The target is a thiamine-binding protein domain-containing protein from Sulfurospirillum, possibly just one domain of it. The site is a mostly helical surface with adjoining loops, and the binder is an antibody Fv.

Target sequence: MSVLMEFSMFPLEGEGSISADVARIVEMVHKSGYSYKLTPMSTVVETPTMSEALKLVEEAYALLEACGRVYACLKFDIRANREDGMHQKIESVQNKLDCLITI

Starting design: VH: QVQLVQSGAEVKKPGSSVKVSCKASGYSFSSFSIHWVRQAPGQGLEWIGYIAVRSGNTEYNQKFKDKATITADESTNTAYMELSSLRSEDTAVYYCARGLLKFDYWGQGTLVTVSS VL: DIQMTQSPSTLSASVGDRVTITCSASSSVYDVHWYQQKPGKAPKLLIYTTSTLQSGVPARFSGSGSGTEFTLTISSLQPDDFATYYCHQSFGSTDTFGQGTKVEVK

A model of the two together, with the target as the first chain:
């Protein structure tokens, strides 16, 4: 099972930098050991189970729990019998193109 | 009921090694990292390093990089820390703790005593 | 490495006292976590992400701060609160703890 999650989470109220809040969340994801990639808009993480993906979401919210209002976007692509969906999806698109794409 | 149960106290001679175990239960072992923290007699807490269980990735405090080796076995839900080339100043209680950034559950500690 | 310096090192107090423990970082950190440790026991998480109480921790504990200065406050000290307290920062390549603050009976 491969759960490819794209998520972003940030406060809509309170003090501080949104970049600092994102940095907190990315550090948490880094220390989890799951395969991940930071993009300009979001963080993409791959976990073996939905439960593990949702646990990362819970830990991200714990970092922002003192904020009055938090906004989050979560997208999932869930597929049985997939390994390394992080790169396979990009590779599949590249294989259908005759130019080298930026990744 | 998250629980971390560590192996028993060890008495070792200088120059030898020791391997401390930390068996986890009550949660998905692979979902968290296991951190190791030591406390020398009468002293404070000192972070050694961690393992991200799912990936096997490790990071170490530079002070312990050549002293400690952290591993995990997902099949037994057990993390290990091996200390090599033991010296008397390695005498301490060694804790394992679960967490990513905060350490919400701790093992009971393992006393390692190094004496000639 | 970011050094965490606690003050005071030892604090004598009576039941009912308001107790404040300070943790100073050598450079800015995002948050600190606070632990309580009693003799012969493992540390216990009290507060994470500077100000959020861990489940089951009494409301008399509170945390605040930002940047380089953080505090743990016990609003009305209880007999169960005589212990050693540690702050902890967990960002970057090396986690670091303060030296500890022992709260003891006056």
């Amino acid at each position: 099972m491969s759960v490819l999650m794209e998520f972003s989470m940030f406060p809509l109220e309170g003090e501080g930098s949104i970049s600092a809040d994102v940095a907190r969340i990315v550090e948490m994801v880094h220390k989890s050991g799951y395969s991940y990639k930071l993009t300009p808009m979001s963080t993409v993480v791959e976990t073996p189970t939905m439960s593990e993906a949702l646990k990362l979401v819970e830990e991200a919210y714990a970092l922002l729990e003192a904020c009055g209002r938090v906004y989050a976007c979560l997208k999932f692509d869930i597929r049985a019998n997939r390994e390394d969906g992080m790169h396979q999806k990009i590779e599949s698109v590249q294989n259908k193109l005759d130019c080298l794409i930026t990744i | 009921q998250v629980q971390l149960v560590q192996s028993g106290a060890e008495v070792k001679k200088p120059g030898s090694s020791v391997k401390v175990s930390c068996k986890a239960s009550g949660y998905s072992f692979s979902s968290f990292s296991i951190h190791w923290v030591r406390q020398a007699p009468g002293q404070g807490l000192e972070w050694i390093g961690y393992i991200a269980v799912r990936s096997g990735n490790t990071e170490y405090n530079q002070k312990f990089k050549d002293k400690a080796t952290i591993t995990a076995d997902e099949s037994t839900n057990t993390a290990y820390m091996e200390l090599s080339s033991l010296r008397s100043e390695d005498t301490a209680v060694y804790y394992c703790a679960r967490g990513l950034l905060k350490f919400d559950y701790w093992g009971q500690g393992t006393l390692v005593t190094v004496s000639s | 490495d970011i050094q965490m310096t606690q003050s005071p090192s030892t604090l004598s107090a009576s039941v009912g006292d308001r107790v404040t423990i300070t943790c100073s970082a050598s450079s800015s950190v995002y948050d600190v976590h606070w632990y309580q440790q009693k003799p012969g026991k493992a540390p216990k998480l009290l507060i994470y992400t500077t100000s959020t109480l861990q489940s089951g921790v009494p409301a008399r504990f509170s945390g605040s701060g930002s940047g380089t200065e953080f505090t743990l406050t016990i609003s009305s000290l209880q007999p169960d609160d005589f212990a050693t307290y540690y702050c902890h920062q967990s960002f970057g390549s090396t986690d670091t703890f303060g030296q500890g603050t022992k709260v003891e009976v006056k």

The site spans helical residues from A20 to S32 and from E52 to L64, plus G33, Y34, P48, E65 and A66 in loops. Target residues have no prefix, while H: and L: mark the antibody's heavy and light chains, each numbered sequentially. All structures and binding changes here are computed, not measured.

Problem: In the first round, H:L100 in CDR-H3 rests against M28, S32 and E59. What does H:L100M do?

Solution: Predicted affinity rises sharply, making this the best design so far. Methionine keeps those contacts and adds K31, probably because its longer, unbranched chain fits better between the helices.

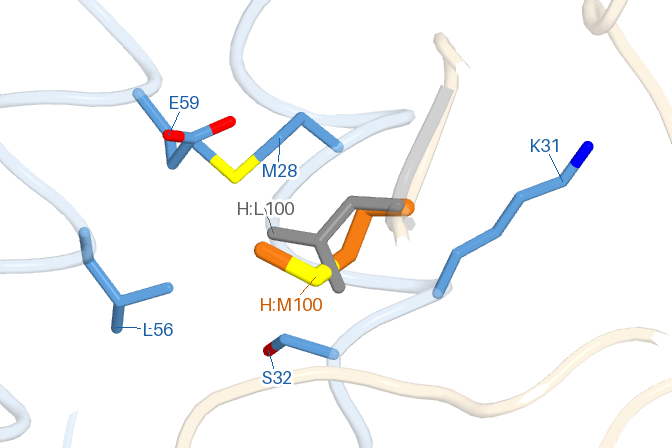
H:L100M beside M28, K31, S32 and E59, with the old side chain gray, the new one orange and target residues blue. The close-ups each come from a single predicted structure, whose polar contacts are dashed; the discussion ignores those that don't recur across predictions.

Problem: H:S33 in CDR-H1 hydrogen-bonds to the K31 backbone. How does H:S33N fare?

Solution: It scores far below the best design so far and is dropped. The complex cannot be modelled reliably, but asparagine may be too large for a spot so near the target's backbone.

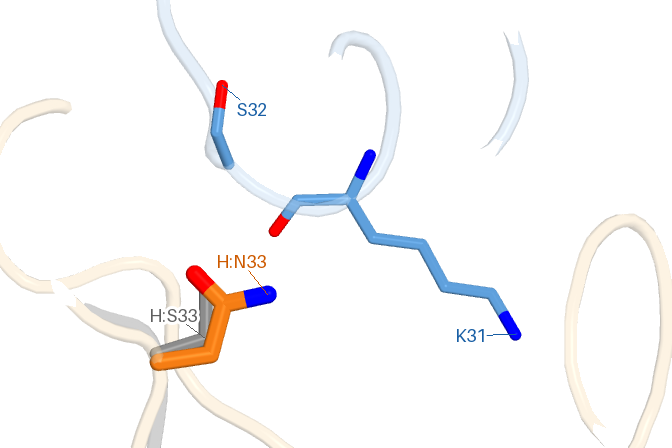
H:S33N near K31 and S32, laid onto the earlier design's pose.

Problem: In CDR-L2, L:T49 touches L63 and L:T52 touches E65, while L:F91 in CDR-L3 grazes E27. What follows from L:T49L/L:T52N/L:F91R?

Solution: The trio is predicted to impair binding severely and is discarded. No dependable structure emerges, and no single change can be blamed.

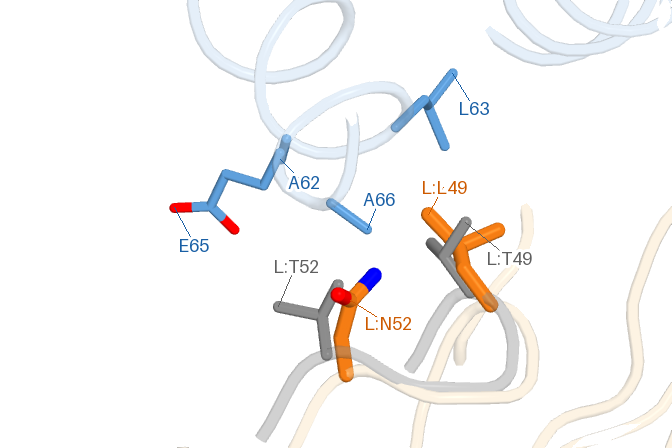
L:T49L/L:T52N near A62, L63, E65 and A66.

Problem: L:D31 in CDR-L1 forms a salt bridge with R24. What happens with L:D31M?

Solution: Predicted affinity holds about level, and aspartate stays. Methionine lies against R24 and L63, so nonpolar contact may offset the lost charge pair.

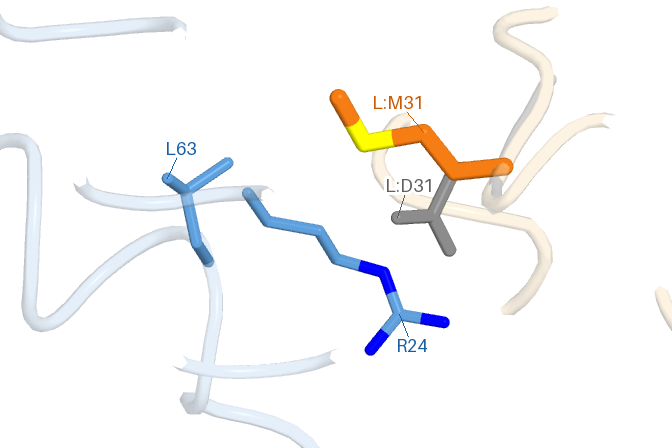
L:D31M with R24 and L63.

Problem: H:S55 in CDR-H2 hydrogen-bonds to the G33 backbone, L:Y30 in CDR-L1 contacts A20, A23 and R24, and L:T52 meets E65. How does H:S55H/L:Y30E/L:T52H compare?

Solution: Predicted affinity falls steeply, and none is kept. The binder's placement becomes uncertain. Losing the tyrosine ring could matter, but this round cannot separate the changes.

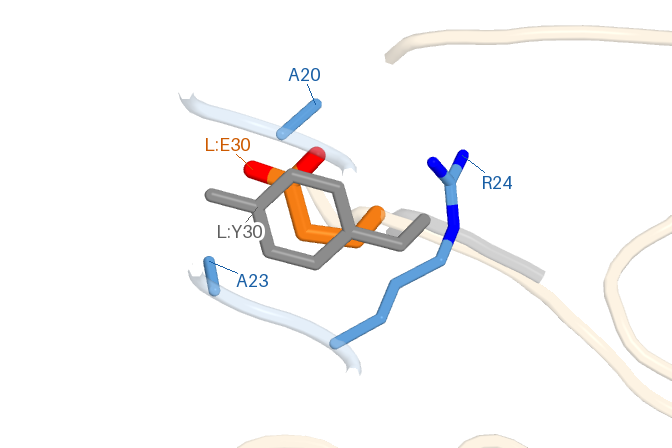
L:Y30E beside A20, A23 and R24.

Problem: H:S55 sits against G33 as well as bonding to it. What does H:S55R do alone?

Solution: It scores below the best design so far, so serine remains. Arginine preserves the hydrogen bond and reaches Y34 and S35. The contacts do not explain the loss, though a long, charged chain may be costly to hold here.

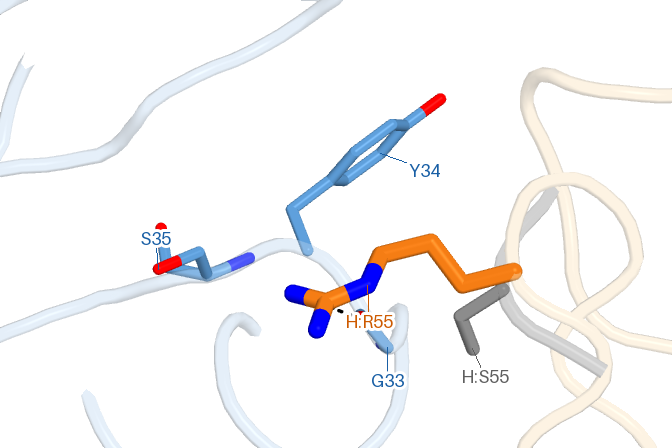
H:S55R along G33, Y34 and S35.

Problem: H:S55 bonds to G33, H:M100 nestles among M28, K31, S32 and E59, and L:D31 pairs with R24. What comes of H:S55N/H:M100D/L:D31W?

Solution: This set is predicted to impair binding greatly and is left behind, with no trustworthy model of the complex. Burying aspartate near E59 is a plausible cause, though it is not tested alone.

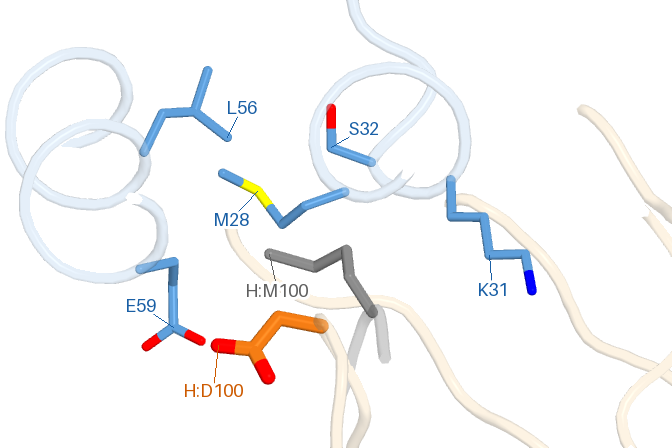
H:M100D among M28, K31, S32 and E59, laid onto the earlier design's pose.

Problem: L:Y30 covers A20, A23 and R24, while in CDR-L3 the L:S90 backbone bonds to K31 and the L:G92 backbone to E27 and K31. What about L:Y30W/L:S90G/L:G92Y?

Solution: The variant scores far below the best design so far and is set aside. L:G90 keeps its bond and H:K102 gains a salt bridge with E59, but L:W30 retains only A20 and L:Y92 loses both hydrogen bonds. The larger rings may prevent a close approach to the helix.

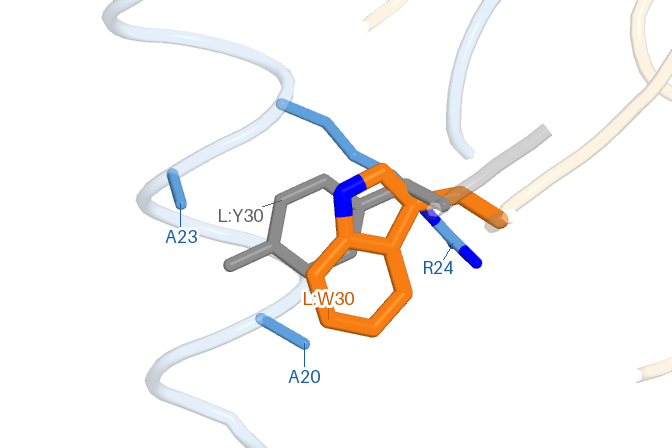
L:Y30W near A20, A23 and R24.

Problem: H:A52 in CDR-H2 lightly brushes K31, S32 and G33. What is the effect of H:A52Y?

Solution: A large fall in predicted affinity leaves alanine in place. The binding geometry is unresolved, but there is probably no room for a ring where the helix ends.

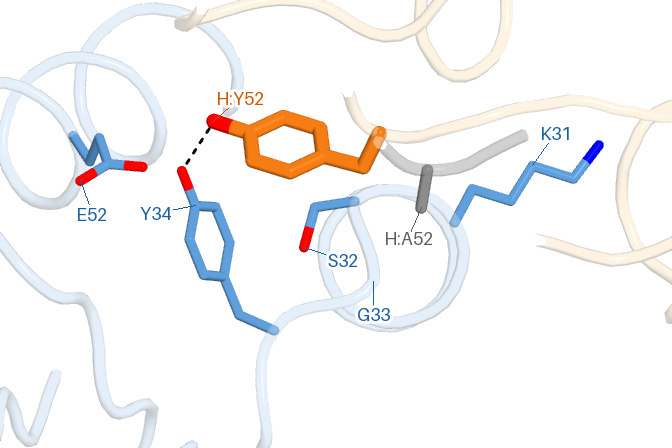
H:A52Y beside K31, S32, G33 and Y34.

Problem: H:S31 in CDR-H1 touches only K55. How does H:S31F do?

Solution: It is predicted to improve binding and joins the best design so far. The ring contacts Y34, K55, L56 and E59. This broader packing seems to outweigh the loss of the H:R54 contact with P48 and of hydrogen bonds from H:S30 to Y34 and H:S55 to G33.

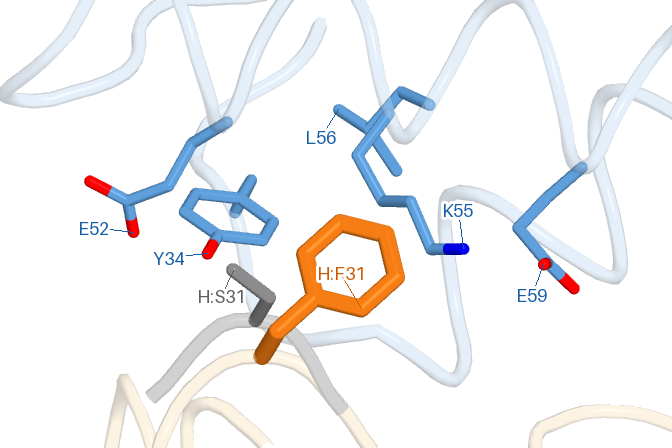
H:S31F among Y34, K55, L56 and E59.

Problem: With H:F31 against Y34, K55, L56 and E59, what does H:F31L bring?

Solution: Predicted affinity falls, and phenylalanine stays. Leucine reaches only E52 and K55, although H:R54 regains P48. Hydrophobicity alone appears insufficient without the ring's reach.

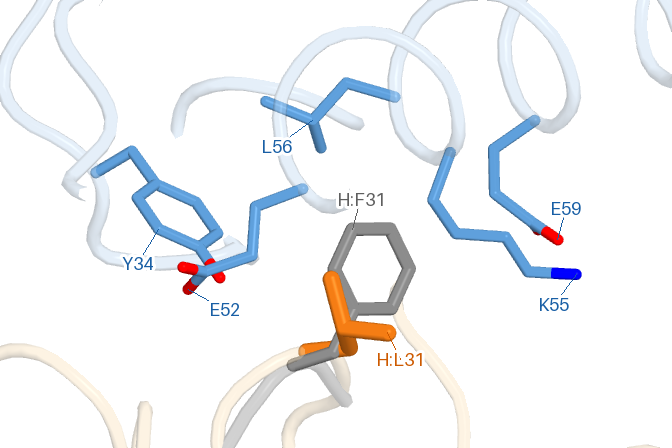
H:F31L with Y34, E52, K55, L56 and E59.

Problem: H:L101 in CDR-H3 lies against E27, M28, K31 and L63. Where does H:L101I leave the design?

Solution: It scores about level, and leucine is retained. Isoleucine gives up K31 but keeps the rest, suggesting that either shape covers the nonpolar patch at M28 and L63.

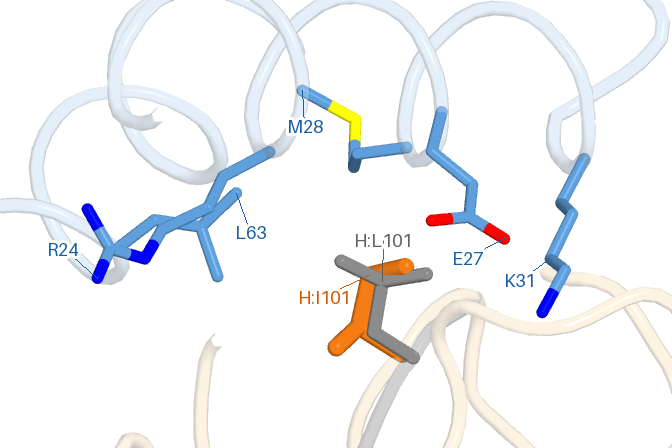
H:L101I among E27, M28, K31 and L63.

Problem: L:T52 leans on E65. What does L:T52V change?

Solution: Predicted binding is essentially unchanged, so it is not adopted in this round. Valine adds A66, H:F31 reaches E52, and L:T49 bonds to the A62 backbone, all without a clear benefit. The threonine hydroxyl seems dispensable.

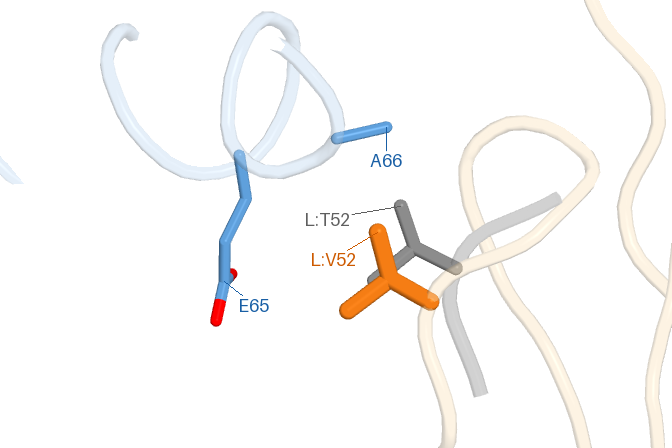
L:T52V beside E65 and A66.

Problem: H:S55 now simply rests on G33, L:T52 touches E65, and L:F91 has no steady target contact. What results from H:S55N/L:T52V/L:F91S?

Solution: Together they score above the best design so far, and all are carried forward. H:N55 restores the G33 backbone bond, L:V52 brings the same contacts as before, and L:S91 skims R24 and E27. Framework residue L:Y48 gains packing with E65, while L:Y30 loses A23 and L:S90 its bond to K31. Valine alone made no clear difference, so the restored bond may help, but the credit belongs to the set.

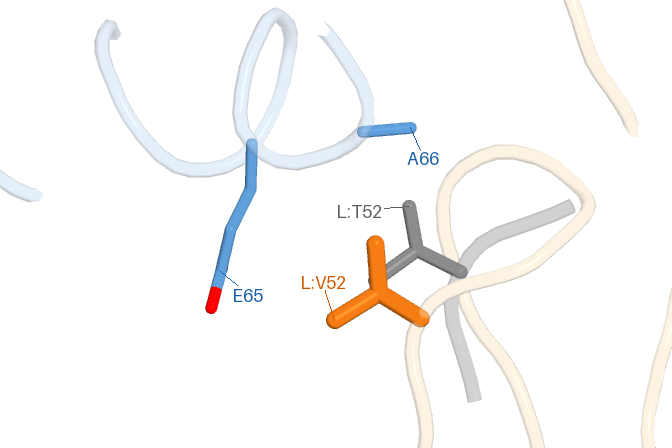
L:T52V, one of this round's changes, with E65 and A66.

Problem: H:N55 touches G33 and hydrogen-bonds to its backbone. How does H:N55E fare?

Solution: It is predicted to impair binding and is not kept. Glutamate still touches G33 but loses the bond, and L:Y48 loses its packing with E65. A likely reason is that a carboxylate cannot donate a hydrogen bond to a backbone carbonyl.

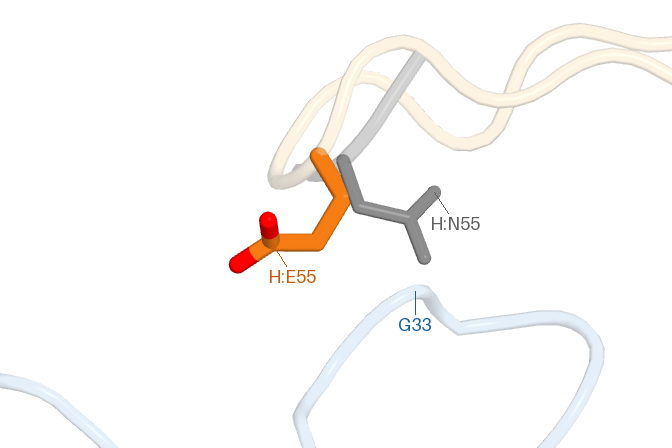
H:N55E next to G33.

Problem: Starting again from H:N55 and its bond to G33, what does H:N55L do?

Solution: Predicted affinity falls sharply, so asparagine stays. Leucine contacts G33 and Y34 without a hydrogen bond, H:R54 trades G33 for P48, and L:Y48 again loses packing with E65. Taken with arginine and glutamate, this suggests the loop prefers a compact, neutral hydrogen-bond donor.

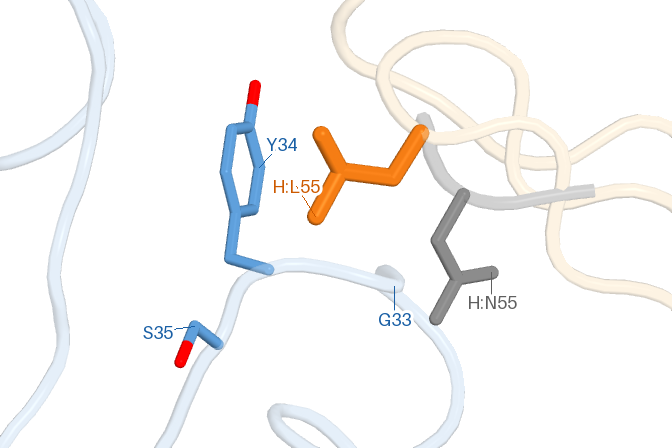
H:N55L near G33, Y34 and S35.

Problem: L:T49 bonds to the A62 backbone and touches L63. What happens with L:T49A?

Solution: The two designs score about alike, and threonine is kept. Alanine hardly reaches either residue, and packing between H:F31 and E52 and between L:Y48 and E65 lapses. These contacts apparently contribute little.

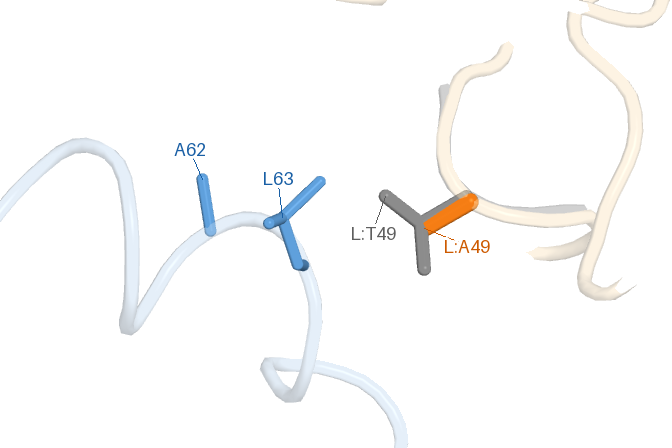
L:T49A beside A62 and L63.

The best design overall carries H:S31F/H:S55N/H:L100M/L:T52V/L:F91S. It scores far above the start, and its interface is modelled with confidence.

Final design: VH: QVQLVQSGAEVKKPGSSVKVSCKASGYSFSFFSIHWVRQAPGQGLEWIGYIAVRNGNTEYNQKFKDKATITADESTNTAYMELSSLRSEDTAVYYCARGMLKFDYWGQGTLVTVSS VL: DIQMTQSPSTLSASVGDRVTITCSASSSVYDVHWYQQKPGKAPKLLIYTTSVLQSGVPARFSGSGSGTEFTLTISSLQPDDFATYYCHQSSGSTDTFGQGTKVEVK

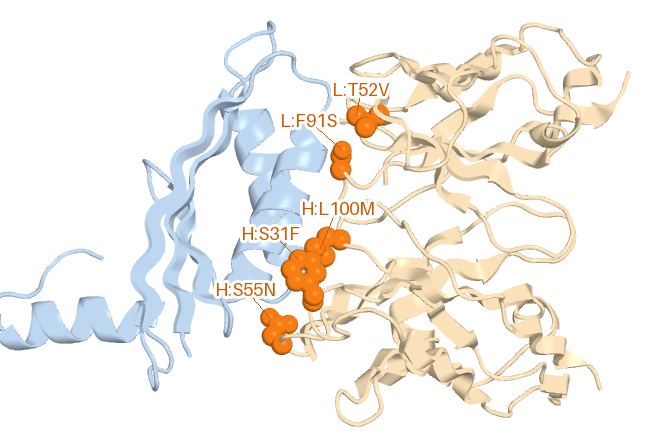
The final complex, with the target pale blue, the binder pale orange and side chains that differ from the start as orange spheres.

Against this target, the predictions favor close-fitting hydrophobic side chains between the helices: methionine at H:100 against M28, K31, S32 and E59, phenylalanine at H:31 across Y34, K55 and L56, and leucine or isoleucine at H:101. Near K31 to G33 they favor small residues at H:33 and H:52, and a compact polar one such as asparagine at H:55. Around these, the final model has salt bridges from H:R54 to E52 and L:D95 to K31, with L:Y30 against A20, D21 and R24, though none is tested alone.

The light chain tolerates methionine at L:31, alanine at L:49 and valine at L:52. The predictions argue against extra bulk at H:33 or H:52, a smaller side chain at H:31, and charged or purely nonpolar ones at H:55. More tentatively, since these come only from combined changes, they discourage an acid at H:100, replacing L:Y30, and a large ring at L:92.